The target is a helix-turn-helix domain-containing protein from Clostridium.

Target sequence: MEDYLLSVSDVAKRLDISRNQTYELINRGLIKTLKFKSLKVRNSEINRFLSEYEGKDLSDLDNIRNLDLI

Starting nanobody, numbered sequentially along the chain rather than by an antibody scheme: QVQLAETGGGLVQPGGARTLSCAASESISGKYDLGWYRQAPGKPRELVAEITTDGETKYGDSLKGRFTISRDNAANTVNLQMNNLAPEDTALYYCNALKEEDYGGTNYWGQGTQVTVSS

The predicted pose of the binder on its target:
Amino acid sequence: MEDYLLSVSDVAKRLDISRNQTYELINRGLIKTLKFKSLKVRNSEINRFLSEYEGKDLSDLDNIRNLDLI
Amino acid sequence: QVQLAETGGGLVQPGGARTLSCAASESISGKYDLGWYRQAPGKPRELVAEITTDGETKYGDSLKGRFTISRDNAANTVNLQMNNLAPEDTALYYCNALKEEDYGGTNYWGQGTQVTVSS
Repeated sequence: MEDYLLSVSDVAKRLDISRNQTYELINRGLIKTLKFKSLKVRNSEINRFLSEYEGKDLSDLDNIRNLDLI
Repeated sequence: QVQLAETGGGLVQPGGARTLSCAASESISGKYDLGWYRQAPGKPRELVAEITTDGETKYGDSLKGRFTISRDNAANTVNLQMNNLAPEDTALYYCNALKEEDYGGTNYWGQGTQVTVSS
């Protein structure tokens, strides 16, 4: 699997969320970044984030909890 | 330190239309992603619409194409056209500006304007 860099706009599109929500994930440290002229995120960091938060409700980042399927 | 001021809230009949406006205290051209959020009592704040510096838009999933965001960089405003309003659209509507910083993003919020859709 190849690692590469995504802009914040690319991350937002990949996660199908707004740029604002993407910055919320970054600001809270849920997604880690690199700084060149602008912020970049590694593809592998997105995969780590998705793996770590699978099964969680992220609609309120002040109250992250498991999805209640039962 | 941009300051945001919302106008256009109030009481609306079901099926009605309303335009919210947000005035920014400084130039927004090339600096800010802008948006509208709403919060109903007992619910978390949710995205209504976002418009980037490049004019790309993103809408909240529940809006079913009824809302349109636009920005006027010359007037330093962001507007939300709301059509076919229903009681579930009753909420406090907030204007938001987002500026990318070196280490993340900084959000600026307005004080909110109430939209109430009565039966």

All structures and binding effects described here are computed predictions, not measurements.

Round 1 mutates the binder's Asp33 to Trp, in CDR1, and the variant is predicted to bind more weakly than the starting design. Asp33 lies against the target's Arg19 and forms a salt bridge with it. With Trp, the nanobody cannot be placed reliably on the target. Lost charge and added bulk are both plausible causes, and the starting design stays.

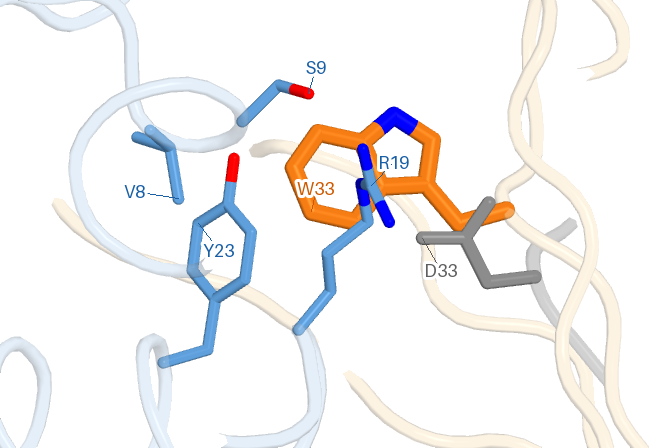
Asp33 to Trp near the target's Arg19 and Tyr23, with the old side chain in gray, the new one in orange and target residues in blue. Each close-up shows one of several predicted models, with close polar atoms joined by dashes; the text goes by what most predictions agree on, which may be fewer bonds.

Round 2 combines Asp33 to Asn with Asp102 to Glu, in CDR3, and the pair is predicted to bind more tightly. Asn33 gives up the salt bridge and only grazes the target's Arg19, while the longer Glu102 keeps the salt bridge that Asp102 makes with the target's Lys35. Other contacts shift too: the binder's Pro44 meets the target's Ser59, its Lys58 moves off Ser18 and against Asp16, and its Leu98 leaves Asn20. Neither mutation can be credited alone, and both are carried forward in the best design so far.

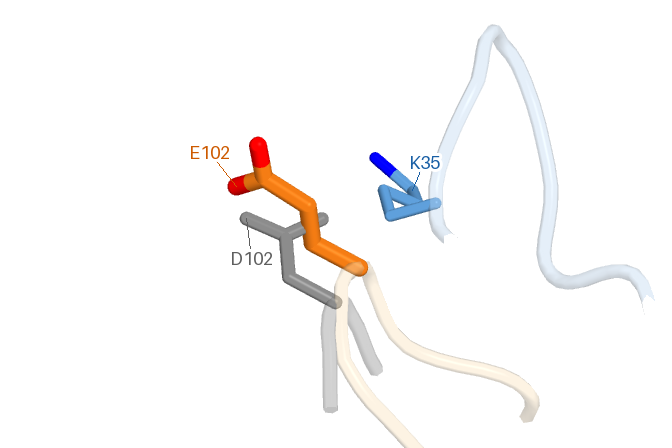
Asp102 to Glu, shown with the target's Lys35.

In round 3, Asn33 to Gln makes predicted binding much weaker. Asn33 makes only light contact with the target's Arg19, yet one extra methylene leaves the complex without a dependable model. Since the amide is retained, the likely issue is limited room, which would also fit the result with Trp. Asn33 stays.

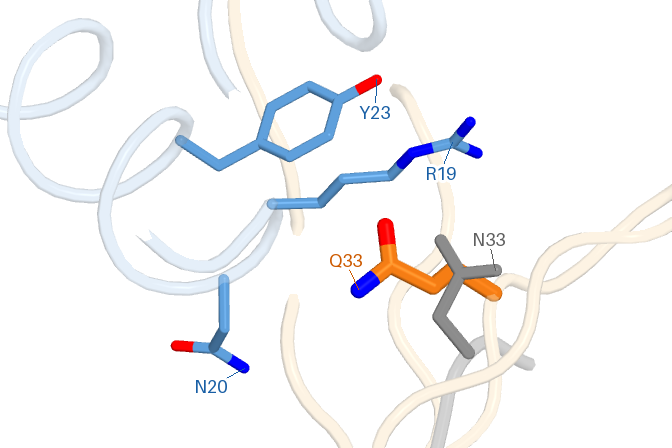
Asn33 to Gln, with the target's Arg19, Asn20 and Tyr23.

Round 4 tries Glu100 to Asp in CDR3, and predicted binding is essentially unchanged. In the best design so far, Glu100 forms a salt bridge with the target's Arg19, and both rests against and hydrogen-bonds to its Tyr23. The shorter Asp keeps only the salt bridge. Elsewhere, the binder's Asn33 gains a hydrogen bond to Arg19, while its Glu102 and Gly105 lose their bonds to the target's Lys35 and Asn27. Gains and losses appear to cancel, and Glu100 is kept.

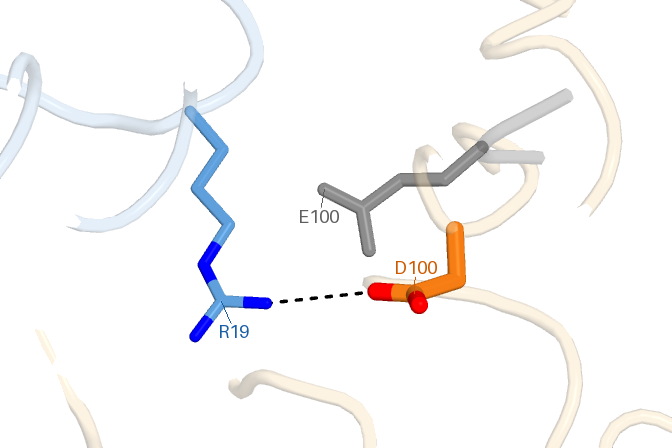
Glu100 to Asp beside the target's Arg19, with the old binder laid onto the new pose.

Round 5 pairs Leu98 to Trp with Glu100 to Leu, both in CDR3, and this variant is expected to bind more weakly. Leu98 normally sits against the target's Arg19 and Tyr23, the same residues that Glu100 engages. The variant has no trustworthy docked position. Trp may crowd the site, and Leu can supply neither a salt bridge nor a side-chain hydrogen bond, but the effects cannot be separated. Both mutations are dropped.

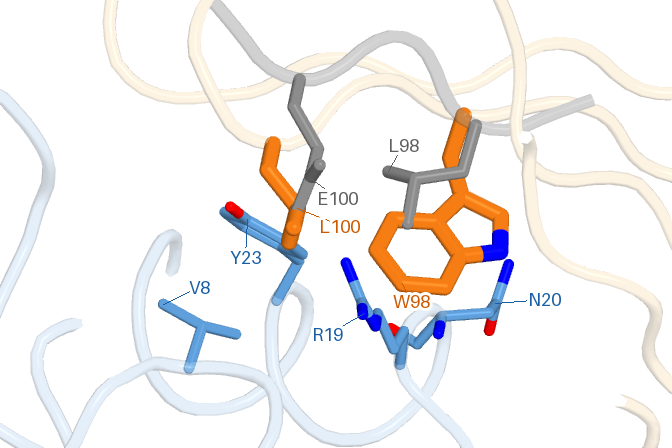
Leu98 to Trp and Glu100 to Leu near the target's Arg19, Asn20 and Tyr23, with the variant laid onto the earlier design's pose.

Round 6 changes Gly104 to Trp in CDR3, and the design is predicted to bind more tightly. Both the glycine and the tryptophan merely brush the target's Tyr23, Asn27 and Leu39, so the contacts do not explain the gain. Replacing glycine might restrict the loop's flexibility, but that is conjecture. Trp104 joins the best design so far.

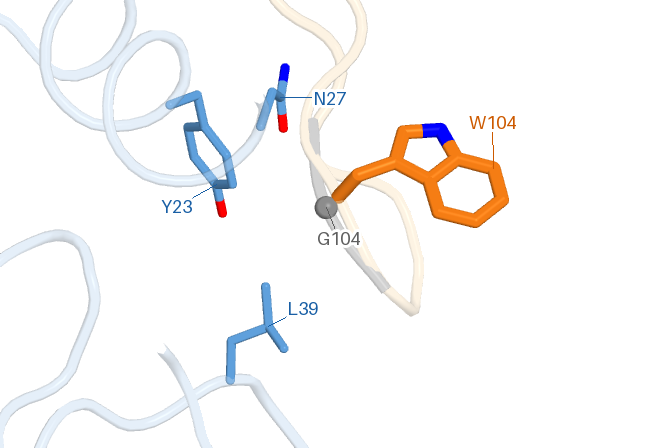
Gly104 to Trp, with the target's Tyr23, Asn27 and Leu39.

With Asn33 to Thr and Glu102 to Phe together, round 7 is predicted to bind far more weakly. The modelled binding position becomes uncertain. Phe cannot reproduce the salt bridge from Glu102 to the target's Lys35, and Thr puts a branched side chain where Asn skims the target's Arg19. Either could be responsible, and neither is retained.

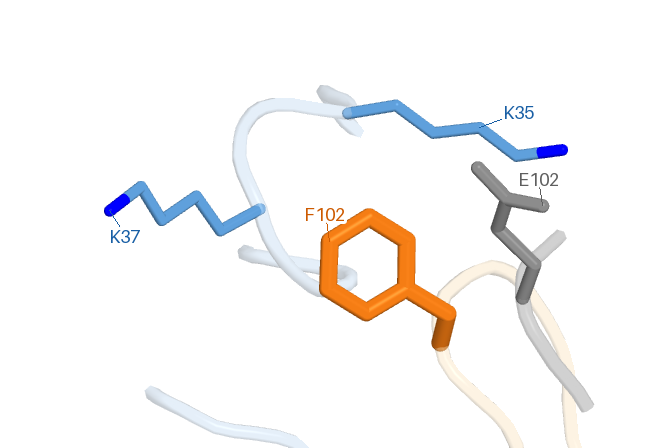
Glu102 to Phe, with the target's Lys35 and Lys37.

Round 8 takes Asn107 to Gln in CDR3, which weakens predicted binding. Asn107 hydrogen-bonds to Asn20 and Glu24 on a target helix. Gln keeps the bond to Asn20 and presses against both residues, but no longer bonds to Glu24. The longer side chain may fit less comfortably against the helix, so the added contact brings no benefit. The mutation is set aside.

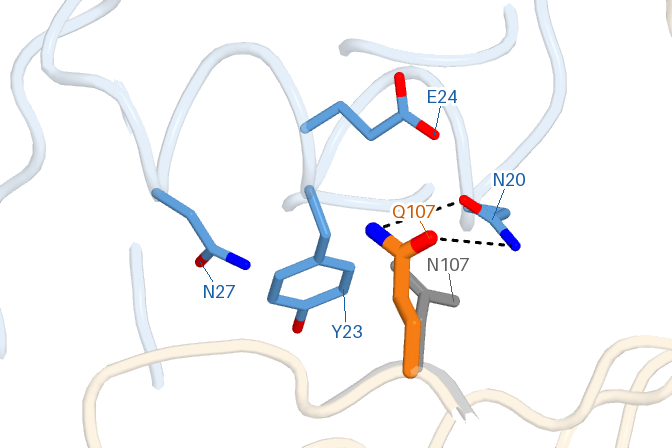
Asn107 to Gln, with the target's Asn20, Tyr23, Glu24 and Asn27.

The mutation in round 9 is Gly105 to Gln, also in CDR3, and much weaker binding is predicted. Gly105 hydrogen-bonds through its backbone to the target's Asn27, whereas the Gln variant yields no reliable complex. Any residue has a backbone to offer, so glycine probably matters for its small size or for the backbone angles it allows. It stays, even though its neighbor at 104 accepts a large ring.

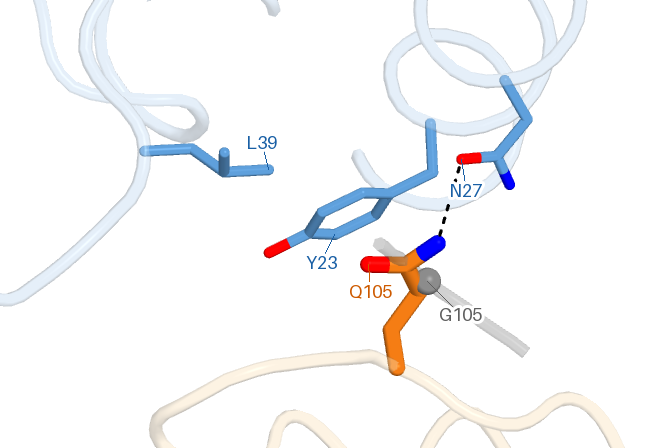
Gly105 to Gln, with the target's Tyr23, Asn27 and Leu39.

Round 10 mutates Tyr103 to Ser in CDR3, and the result is predicted to bind more weakly. Tyr103 lies against the target's Lys35, and Ser exchanges that contact for a hydrogen bond to the same residue. An aromatic ring can cover part of a lysine's long hydrocarbon chain, and a small hydroxyl apparently does not make up for that surface. Tyr103 is kept.

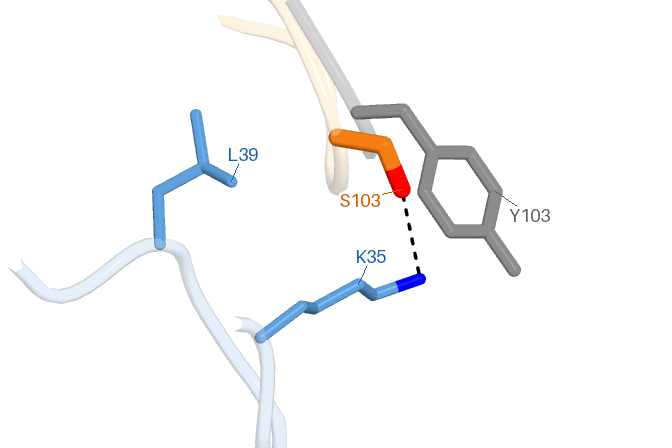
Tyr103 to Ser, with the target's Lys35 and Leu39.

Round 11 makes Glu50 to Trp in CDR2 along with Leu98 to Asp, and predicted binding falls sharply. Glu50 rests on the target's Ser18 and Arg19 and hydrogen-bonds to the backbone of Arg19 and Asn20. Trp cannot accept those bonds, while Asp98 puts a charge where leucine offers nonpolar contact with Arg19 and Tyr23. No convincing arrangement of the complex emerges. The loss cannot be assigned to either mutation, and both are discarded.

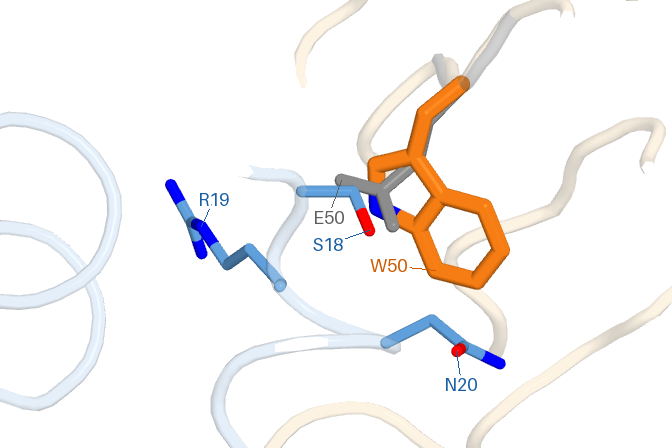
Glu50 to Trp near the target's Ser18, Arg19 and Asn20, with the variant laid onto the earlier design's pose.

In round 12, Tyr103 to Phe is predicted to bind much more weakly. The mutation removes only a hydroxyl from the ring that lies against the target's Lys35, yet the nanobody's placement becomes unreliable. Since Ser keeps a hydroxyl and fares less badly, both the ring and the polar group may matter. Tyr103 shows no hydrogen bond to the target, however, so the contacts do not account for a loss this large. Tyrosine remains.

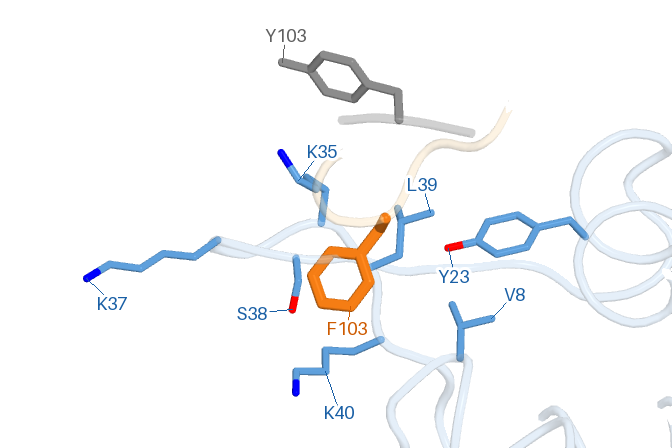
Tyr103 to Phe near the target's Tyr23, Lys35, Lys37 and Leu39, with the variant laid onto the earlier design's pose.

Round 13 joins Thr52 to Gln, in CDR2, with Tyr103 to Ile, and the prediction is again for much weaker binding. Thr52 touches the target's Arg19 and Tyr103 touches its Lys35, but the variant cannot be positioned with any certainty. Ile has neither ring nor hydroxyl, which fits the earlier results at 103, though the longer Gln52 could also be at fault. Neither mutation is carried forward.

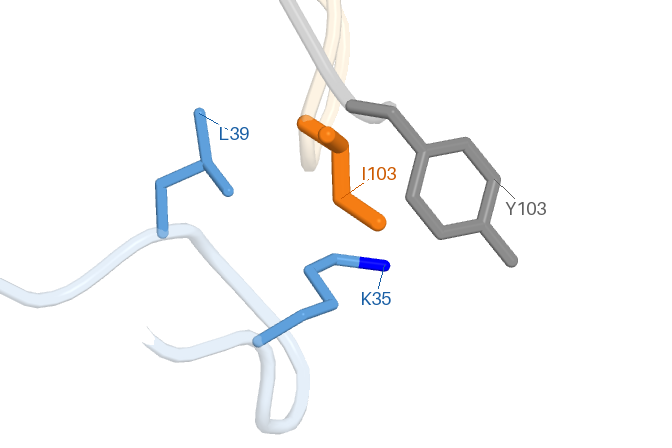
Tyr103 to Ile near the target's Lys35 and Leu39, with the variant laid onto the earlier design's pose.

Round 14 brings Asn33 to Tyr and Leu98 to Asn, a combination expected to bind far more weakly. Both positions face the target's Arg19, and Leu98 also meets its Tyr23. The variant gives no credible model of the complex. Tyr may be too large for position 33, and Asn too polar to stand in for leucine, but their contributions are unresolved. The best design so far is unchanged.

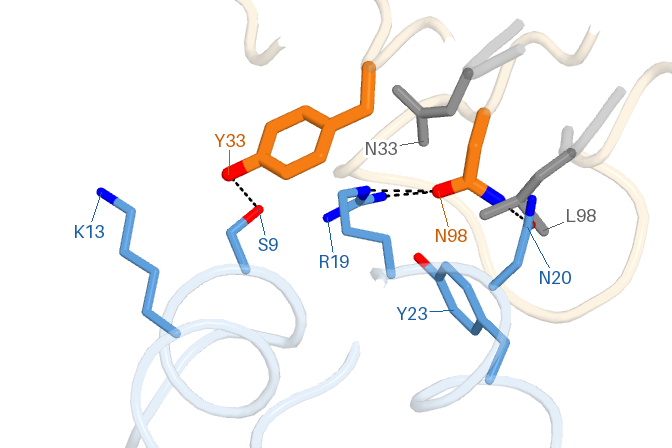
Asn33 to Tyr and Leu98 to Asn, with the target's Arg19, Asn20 and Tyr23.

Round 15 shortens Glu50 to Asp, and the nanobody is predicted to bind much more weakly. The charge is preserved, but a well-defined binding position is lost. Glu50 reaches the backbone of the target's Arg19 and Asn20 near the start of a helix, where exposed NH groups suit a carboxylate. Asp probably falls short of them, so Glu50 stays.

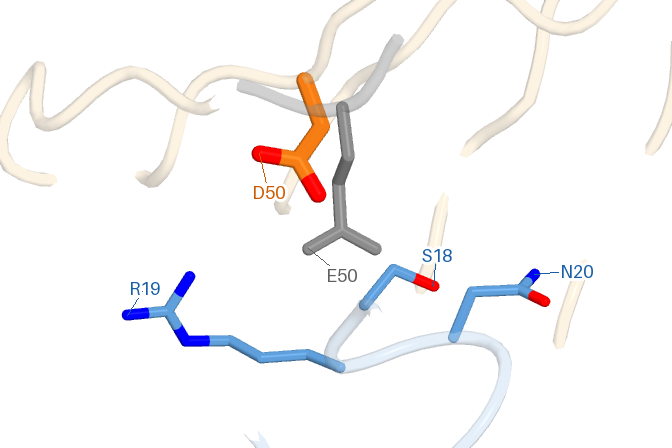
Glu50 to Asp, with the target's Ser18, Arg19 and Asn20.

Round 16 changes Asn107 to Ser, and the design is predicted to bind much more tightly. Ser keeps the hydrogen bond to the target's Asn20 and gives up the one to Glu24. Nearby, the binder's Leu98 regains contact with Asn20, while its Asn96 stops hydrogen-bonding to that residue. Gln107 also lacks the Glu24 bond but fares worse than Asn, so size is the likelier explanation: a smaller side chain may let CDR3 settle better against the helix. Ser107 is adopted.

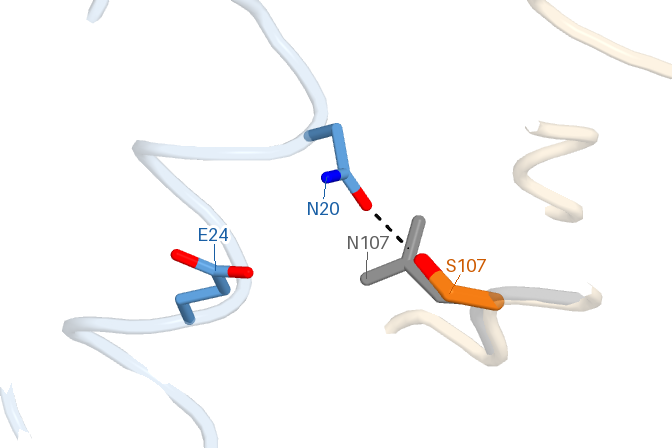
Asn107 to Ser, with the target's Asn20 and Glu24.

The overall best design carries Asp33 to Asn, Asp102 to Glu, Gly104 to Trp and Asn107 to Ser. It is predicted to bind much more tightly than the starting nanobody, and its interface is modelled with confidence.

Final sequence: QVQLAETGGGLVQPGGARTLSCAASESISGKYNLGWYRQAPGKPRELVAEITTDGETKYGDSLKGRFTISRDNAANTVNLQMNNLAPEDTALYYCNALKEEEYWGTSYWGQGTQVTVSS

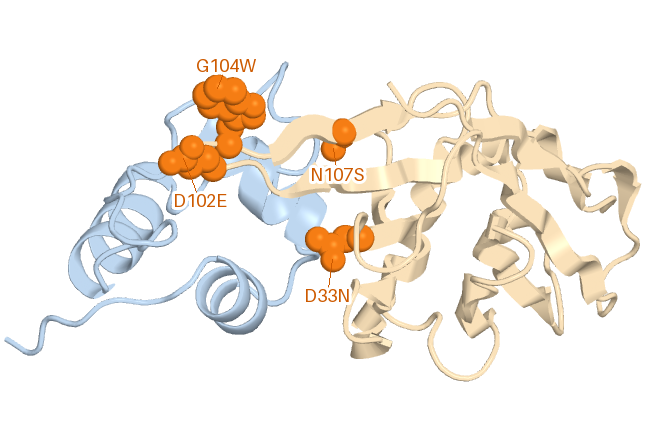
The whole final complex, with the target in pale blue, the binder in pale orange and the side chains that differ from the start as orange spheres.

The predictions favor a binder centered on the target's Ser18, Arg19, Asn20 and Tyr23. On the binder, this calls for a full-length Glu at 50 to reach the target's backbone and an acid at 100 to pair with Arg19, where Glu and Asp perform about equally. A small hydrogen-bonding side chain at 107 suits Asn20, with Ser ahead of Asn and Asn ahead of Gln. Leu98 supplies nonpolar contact in the middle, although its replacements are only tested alongside other mutations.

Around this center, the favored design meets the target's Lys35 with an acid at 102 and Tyr at 103, and reaches Asn27 through the backbone of Gly105. Trp is preferred over Gly at 104, for reasons the contacts leave open. The binder's Tyr37 hydrogen-bonds to the target's Ser18 and Asn20, and its Glu56 and Lys58 form salt bridges with Lys13 and Asp16, but these positions are never varied. Neither is its Asp61, which remains close to the like charge of the target's Asp16.

The predictions argue against side chains larger than Asn at 33 or 107, shortening Glu50, replacing Gly105 with Gln, and removing either the ring or the hydroxyl of Tyr103. Even conservative mutations can be costly against this target, so the predictions favor matching the length of a side chain as carefully as its chemistry.